# Shaping an antibody against an actinomycete thioesterase

An aspartate stands near the start of a helix, just past a histidine and a proline, in a thioesterase from Actinomycetes. Together with a second stretch rich in polar side chains, it forms the site considered here. The binder is an antibody Fv.

Target sequence: MSETTQIKRARRQRPTLPTLAELDELGAVVTMPAPPEWEDLNGHVNVTHHYGFHFKILHKSFQNLGIDGDYINQHQLSTFTVEQHLSFNSEVLIGQEVSGHFRLLDRNSKLLHGICFMANRETGQIASVIEFIEAHVDLKTRRTAGWHPDLAEIVDGVLTKHRQLSWEAPLSGSMGLH

Starting design: VH: QVQLVQSGAEVKKPGASVKVSCKASGYTLDDSSMSWVRQAPGQGLEWMGVIFYGGYTKYAQKLQGRVTMTTDTSTSTAYMELRSLRSDDTAVYYCARQKSFSMAVWGQGTTVTVSS VL: DIQMTQSPSSLSASVGDRVTITCRASEDVYNFFSWYQQKPGKAPKLLIYAASKLETGVPSRFSGSGSGTDFTLTISSLQPEDFATYYCQQVYRPYTFGQGTKLEIK

Here is the predicted structure of the unmutated complex.
Amino acid sequence: MSETTQIKRARRQRPTLPTLAELDELGAVVTMPAPPEWEDLNGHVNVTHHYGFHFKILHKSFQNLGIDGDYINQHQLSTFTVEQHLSFNSEVLIGQEVSGHFRLLDRNSKLLHGICFMANRETGQIASVIEFIEAHVDLKTRRTAGWHPDLAEIVDGVLTKHRQLSWEAPLSGSMGLH
Amino acid sequence: QVQLVQSGAEVKKPGASVKVSCKASGYTLDDSSMSWVRQAPGQGLEWMGVIFYGGYTKYAQKLQGRVTMTTDTSTSTAYMELRSLRSDDTAVYYCARQKSFSMAVWGQGTTVTVSS
Amino acid sequence: DIQMTQSPSSLSASVGDRVTITCRASEDVYNFFSWYQQKPGKAPKLLIYAASKLETGVPSRFSGSGSGTDFTLTISSLQPEDFATYYCQQVYRPYTFGQGTKLEIK
């Protein structure tokens, strides 16, 4: 099946969001109440703070993989966002508890494909979703670079666990690794 | 201030197991990785394995199948268990907190003597 | 397995001397490389990480250089407290130590 045909089929499907119970199979990377400073003029969490929360999920998840400030500073290796797709599915009110979840989808020698979820713990709904591609980059050359072998093994271990989940990730249909 | 305090010296017979503990203070174990290194009398340093935050482990090939590394985050304690002990397992066993794969903070060492 | 070969295995030097110790990796380890100091009866102490970065609290007379396969530890003016055994370590692929270099007072 050609790449063009595959993208077309995925874009025409409306992805099914996981239930909260399905998300909890991943565990939460962060859980917190929506704080007052996230409020927009309509009394809801502003879209920029949905994105900010997803950045918090990504940042903590990458730290858990071993890509933290020490790794970046000591080796001049980091990750750069290549592509993101953010979707908004339901609102969050100030004070409601939200949880962030991180699922790896694929990797190659230099790229990571994953998806993050912001879940409203009080309504049981998925508030927003980011699918992403991140590149491992040598900051000196500003070109992609191969993973440290231990990071690759950690990532592969997480991928193995995440591929065993019974539910399909709600893919955008516009991203993937070759 | 980070400090690692290990359990006391042990004398074991061949075929037994030993479990060495390493209690951390000044940080939580889920913030960093813990390596284990041993040193036989009069010999150099030998890396045994690592437990990464998130629980993933990697062991030196010669020890694969005989060693298990775990953590208990509620007590900030890492453990290394070596099974089927032999006389050439006699060594000082160190835990070390990793910082970007280098071993930045070391425990005081635990002497394990294996003799009949 | 990546083999780490230190040179020399031992040396004698006087206080004030400039000392160099070398380490060669059997494969490219980039800058995933460290130097340690160990005194008798004590745990090792990290001196240099990422091939050339000085660990906090380590005197500036210690320096590391190199990348890839060839690495050097230099002590610019030897002090009495520097007499110890020095180990190199690669931390790129299941970690290995060099055999050590014993630095003795002349």

Every structure and binding outcome below comes from computation, and none is measured. Numbering runs sequentially along each chain. Binder residues carry VH or VL, and residues without a chain label belong to the target.

Each trial is compared with the reference, the best design so far. The first reference is the starting design, which the model cannot place reliably on the target.

## The light-chain loops and CDR-H3

Trial 1. Before VL N31Y + K53N goes on an order sheet, is it expected to hurt binding?

Prediction: Yes, binding suffers. The substitutions put an aromatic ring in CDR-L1 and remove a positive charge from CDR-L2. Neither this variant nor the reference settles into a dependable pose, so contacts cannot explain the decline.

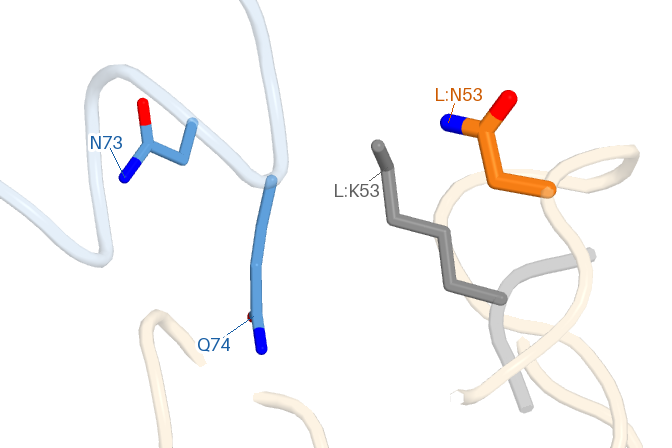
VL K53N near target N73 and Q74, with the old side chain gray, the new one orange and target residues blue. Only one of the repeated predictions is pictured each time, with dashes for its possible hydrogen bonds; only those that persist from model to model count as bonds in the text.

Trial 2. Would you tag VH S100N + VL Y92F as better, worse or a tie?

Prediction: Worse. A CDR-H3 serine grows into an amide, and a CDR-L3 tyrosine loses its hydroxyl. The placement remains uncertain, and neither substitution can be singled out.

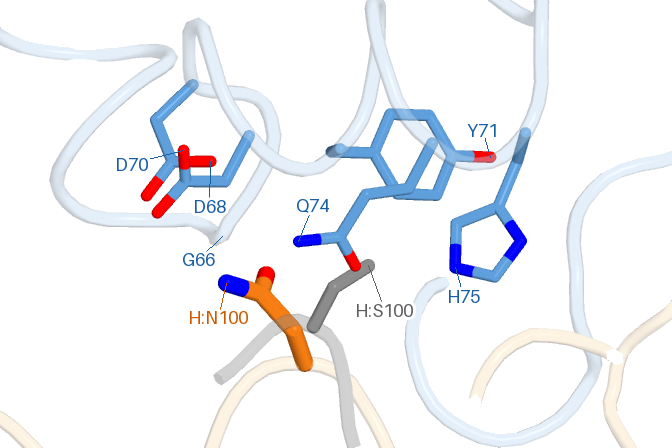
VH S100N with target D68, D70, Y71 and Q74 among its neighbors.

Trial 3. Does VL V91T improve modeled binding?

Prediction: Yes, a large improvement. The Fv now takes a defined position, with the backbone of VL T91 in CDR-L3 hydrogen-bonded to target H148. Threonine keeps valine's branched shape but trades a methyl for a hydroxyl. Since the bond comes from the backbone, the side chain may help indirectly, by settling the loop. This variant becomes the reference.

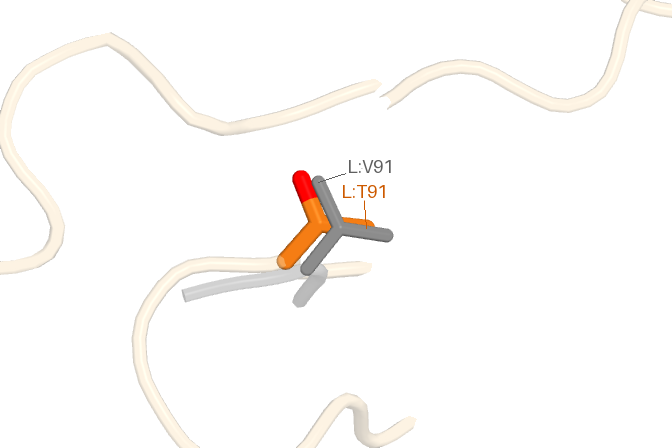
VL V91T, with no target residue near enough to be drawn.

Trial 4. What happens to predicted binding when the binder carries VH S100T?

Prediction: It probably deteriorates sharply. VH S100 rests against target D70, and with threonine there the model loses its hold on the pose. The hydroxyl survives, so the added methyl may crowd the spot or alter the loop's shape.

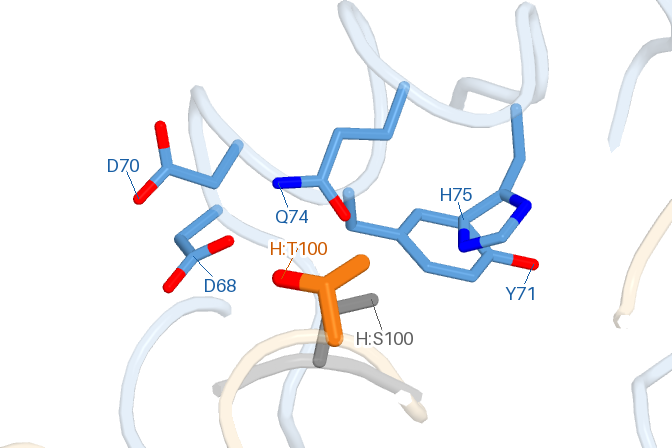
VH S100T beside target D70, Y71 and Q74.

Trial 5. Is any binding benefit expected from VH K58G + VL F32Q?

Prediction: None, and the cost is large. In the reference, VH K58 in CDR-H2 forms salt bridges with target D150 and E153, while VL F32 in CDR-L1 lies against H75, L77 and H148. The variant gives up both the charge and the ring, and no reliable pose remains. Either loss could be responsible.

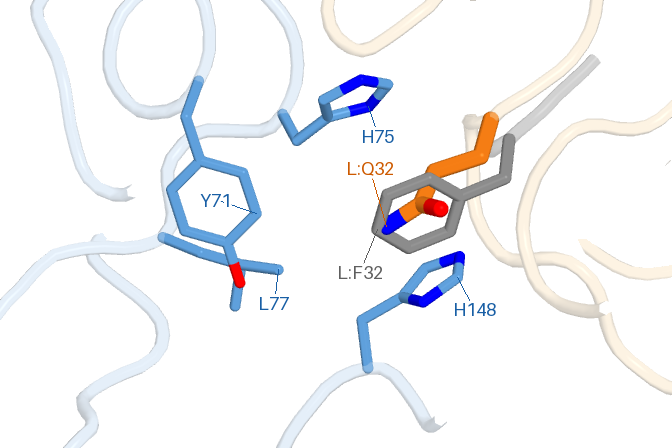
VL F32Q, overlaid on the earlier design's pose, with target Y71, H75, L77 and H148.

Trial 6. Would ordering VH K99T mean accepting weaker predicted binding?

Prediction: Yes, much weaker. VH K99 in CDR-H3 lies along target D70 and pairs with its negative charge. With the shorter, neutral threonine, the placement becomes uncertain. Reach and nonpolar surface disappear along with the charge, so this trial cannot say which matters most.

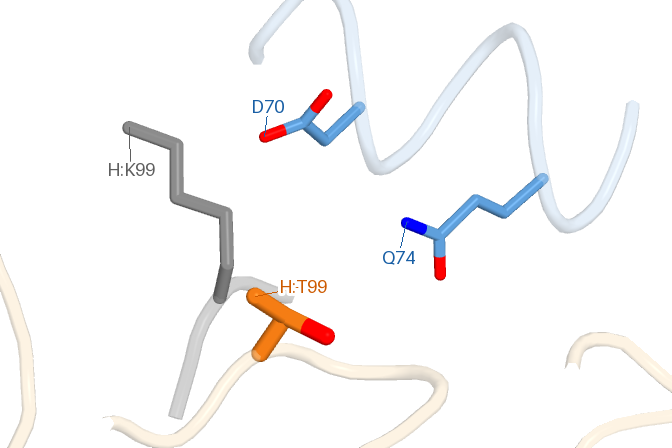
VH K99T, overlaid on the earlier design's pose, near target D70 and Q74.

Trial 7. Better, worse or tie: which fits VH S100P + S102N?

Prediction: Worse, by a wide margin. VH S100 meets target D70 and VH S102 only grazes Q74, whereas the variant has no trustworthy pose. Proline restricts the backbone and may distort CDR-H3, though the asparagine could also contribute. Like the other replacements at VH 100, this one is bulkier than serine.

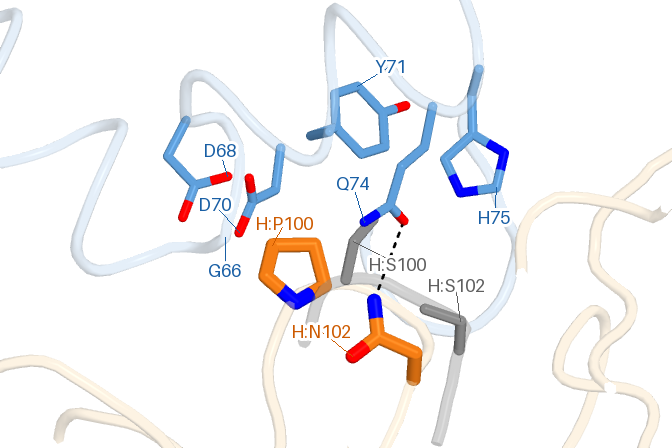
VH S100P + S102N facing target D70, Y71, Q74 and H75.

## The edges of the interface

Trial 8. Is VL Y95R an improvement in computed binding?

Prediction: No, a severe regression. VL Y95 in CDR-L3 hydrogen-bonds to target D150. Arginine looks like a natural partner for an aspartate, yet the model can no longer place the Fv with confidence. Tyrosine's rigid shape may matter more here than an opposite charge.

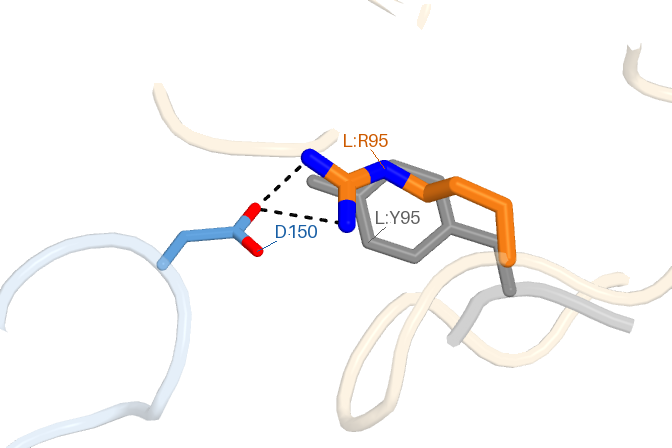
VL Y95R next to target D150.

Trial 9. How does modeled binding respond to VL N31D?

Prediction: It probably improves. VL N31 hydrogen-bonds to target H75 and to the backbone of Q74. Aspartate gives up the Q74 bond, keeps the one to H75 and now also nestles against that histidine. A carboxylate is a good acceptor for a histidine NH, which may explain the gain. The reference now includes VL D31.

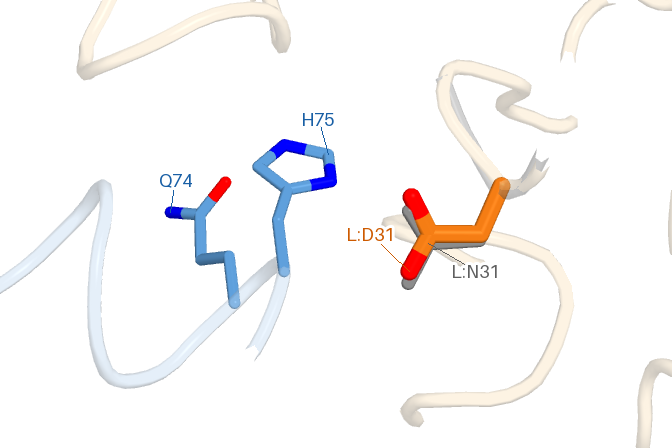
VL N31D alongside target Q74 and H75.

Trial 10. Does VH L29I + Y53K offer any predicted benefit?

Prediction: Yes, a clear one. VH 29 in CDR-H1 has no lasting target contact as either residue. In CDR-H2, VH Y53 touches and hydrogen-bonds to target N64, while the lysine instead bonds to the backbone of Q63 and forms a salt bridge with D68. That charge pairing is a plausible source of the gain, although the substitutions are not tested separately. Both enter the reference.

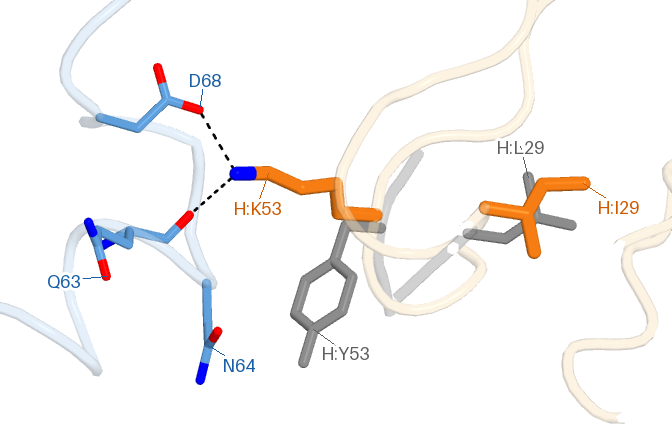
VH Y53K + L29I, with target Q63, N64 and D68.

## The CDR3 loops and the target's aspartates

Trial 11. Before you order VL Y95D, do you expect it to harm binding?

Prediction: Yes, binding suffers badly. Tyrosine's hydrogen bond to target D150 gives way to a negative charge close to that same aspartate. Repulsion probably adds to the cost of removing the ring, but it is unlikely to be the whole story, since arginine also fares poorly here.

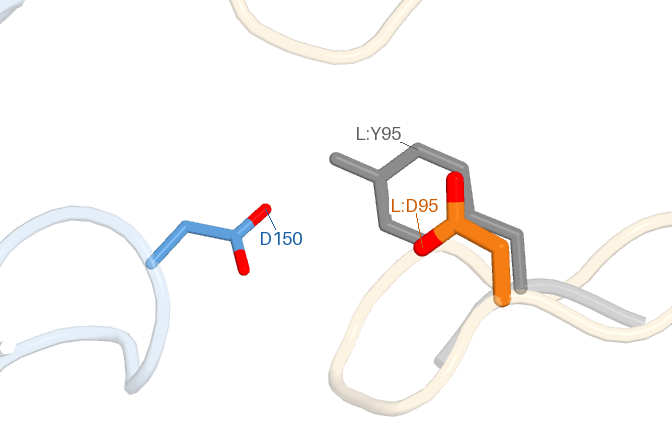
VL Y95D close to target D150.

Trial 12. Which tag belongs on VH K99I + VL P94Y: better, worse or tie?

Prediction: Better. VH I99 keeps the lysine's packing against target D70, though the backbone hydrogen bond to Q74 goes. VL 94 in CDR-L3 makes no persistent target contact before or after. Elsewhere, VL Y95 gains packing against D150 as VH F101 loses it.

A positive charge at VH 99 thus appears dispensable in this setting, and isoleucine may supply nonpolar bulk that threonine lacks. The gain could also come from a reshaped CDR-L3. Both substitutions are carried into the reference.

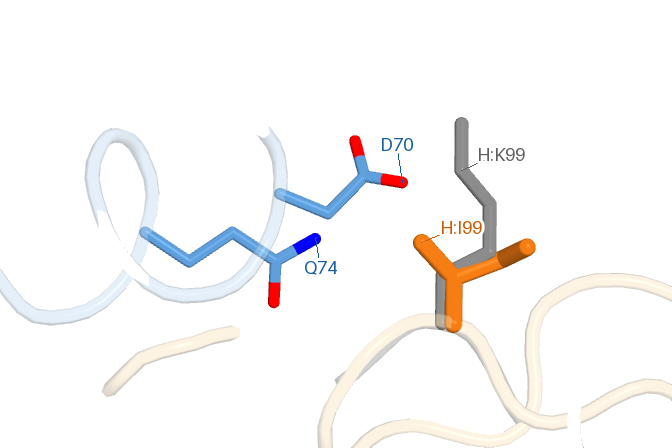
VH K99I near target D70 and Q74.

Trial 13. Does VH I99H + VL Y95K improve on the reference's predicted binding?

Prediction: No, it is a large step back. VH H99 stays against target D70, adds a hydrogen bond to it and restores the backbone bond to Q74. VL K95 replaces tyrosine's hydrogen bond and packing at D150 with a salt bridge, and VH F101 touches D150 again.

However, VH Y56 in CDR-H2 loses its hydrogen bond to E153 and its contact with I154. The new polar contacts may come at the expense of the wider fit. Losing VL Y95 is a plausible cause, though this pair does not isolate it.

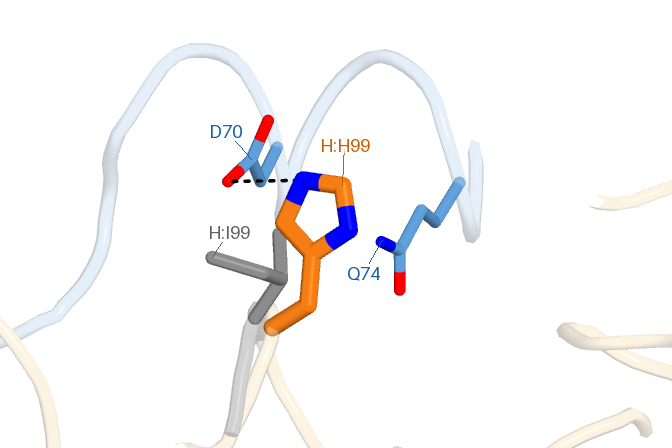
VH I99H beside target D70 and Q74.

## The CDR2 loops and their neighbors

Trial 14. What does VL A50L do to computed binding?

Prediction: It probably deteriorates a great deal. VL A50 in CDR-L2 sits against target Q74, and leucine reaches H75 as well. Meanwhile VL D31 loses both its hydrogen bond and its packing with H75, and VH S100 comes away from D70. The larger side chain seems to displace more useful contacts than it supplies.

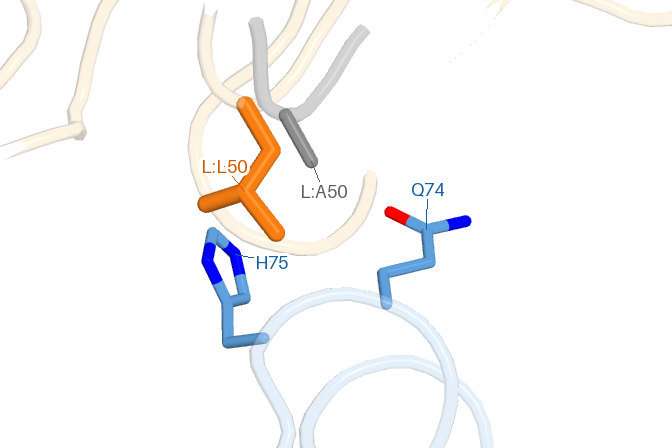
VL A50L facing target Q74 and H75.

Trial 15. Is there a predicted binding benefit from VH F52K?

Prediction: No benefit, and no real harm. VH F52 in CDR-H2 covers target D150 and I154. Lysine stays against D150 and adds a salt bridge to it, but leaves I154, while VH Y56 gains contact with D150. Charge pairing appears roughly to offset the lost hydrophobic contact. The reference keeps phenylalanine.

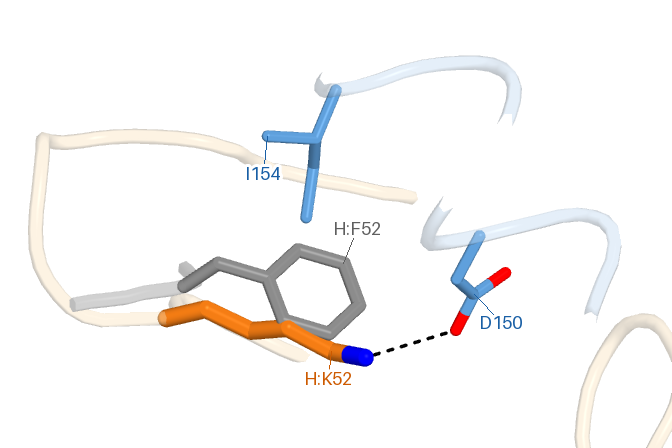
VH F52K with target D150 and I154.

Trial 16. If VH K58I goes on the order sheet, is binding expected to suffer?

Prediction: Yes, heavily. Isoleucine cannot reproduce the salt bridges from VH K58 to target D150 and E153, and the pose becomes unreliable. This substitution stands alone, so it supports a need for a long, positive side chain here, as the earlier glycine variant could only suggest.

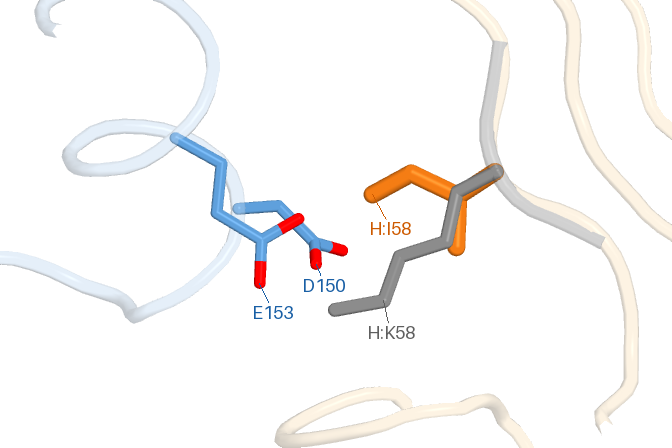
VH K58I, overlaid on the earlier design's pose, near target D150 and E153.

Trial 17. Is VL F32Y + Y95H better, worse or a tie?

Prediction: Worse. VL Y32 preserves phenylalanine's packing against target H75 and H148. VL H95 keeps a hydrogen bond to D150 but no longer lies against it, while VH F101 gains that contact. VL Y92 also loses its packing on H148. The smaller ring at VL 95 may loosen CDR-L3, though the added hydroxyl at VL 32 could share the blame.

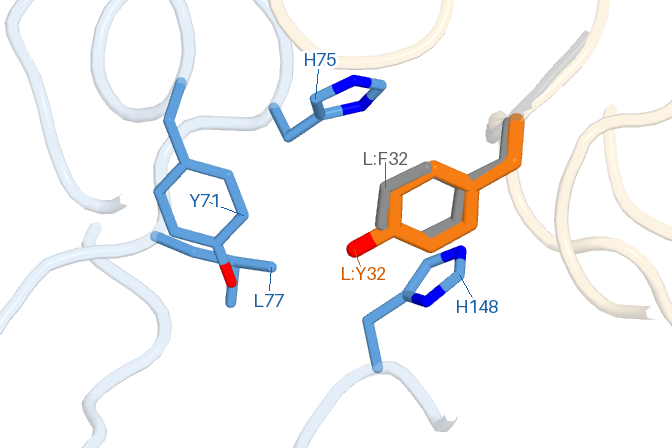
VL F32Y among target Y71, H75, L77 and H148.

## The whole interface

The best design is the reference established in trial 12, carrying VH L29I + Y53K + K99I and VL N31D + V91T + P94Y. Its predicted binding is far better than that of the start, and its interface is modeled with confidence.

Final design: VH: QVQLVQSGAEVKKPGASVKVSCKASGYTIDDSSMSWVRQAPGQGLEWMGVIFKGGYTKYAQKLQGRVTMTTDTSTSTAYMELRSLRSDDTAVYYCARQISFSMAVWGQGTTVTVSS VL: DIQMTQSPSSLSASVGDRVTITCRASEDVYDFFSWYQQKPGKAPKLLIYAASKLETGVPSRFSGSGSGTDFTLTISSLQPEDFATYYCQQTYRYYTFGQGTKLEIK

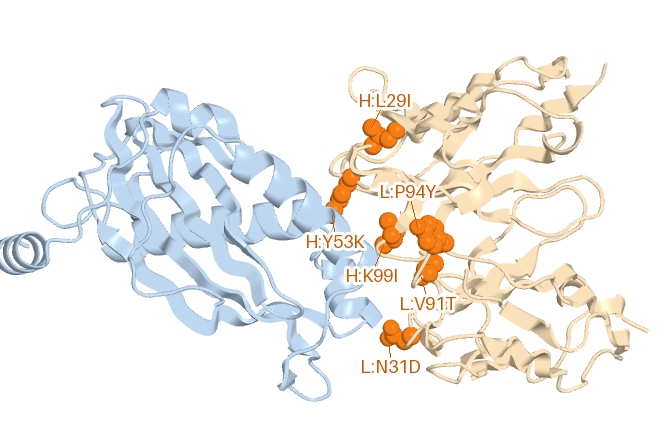
The final complex, with the target pale blue, the binder pale orange and side chains that differ from the start shown as orange spheres.

## What this target wants from a binder

Around target D150, E153 and I154, the predictions favor a mix of charge and aromatic surface. VH K58 pairs with the acids, VH Y56 meets E153 and I154, and VL Y95 both packs against and hydrogen-bonds to D150. VH 52 does about equally well with phenylalanine or lysine.

Around target H75 and H148, they favor aspartate at VL 31, phenylalanine at VL 32 and threonine at VL 91. The backbones of VL T91 and Y92 bond to H148, VL Y92 and R93 rest on P149, and VH F101 packs against Y71, H148 and L151.

Near target D70 and Q74, they favor keeping the small VH S100 and VL A50, with VL Y49 and K53 also touching Q74. Isoleucine at VH 99 and lysine at VH 53, which reaches D68, are favored too, although each arrives with a second substitution.

The predictions argue against enlarging VH 100 or VL 50, putting threonine at VH 99, removing the charge at VH 58, and replacing VL Y95, even with a positive residue. On this acidic site, an opposite charge appears to help only where it also preserves the surrounding fit.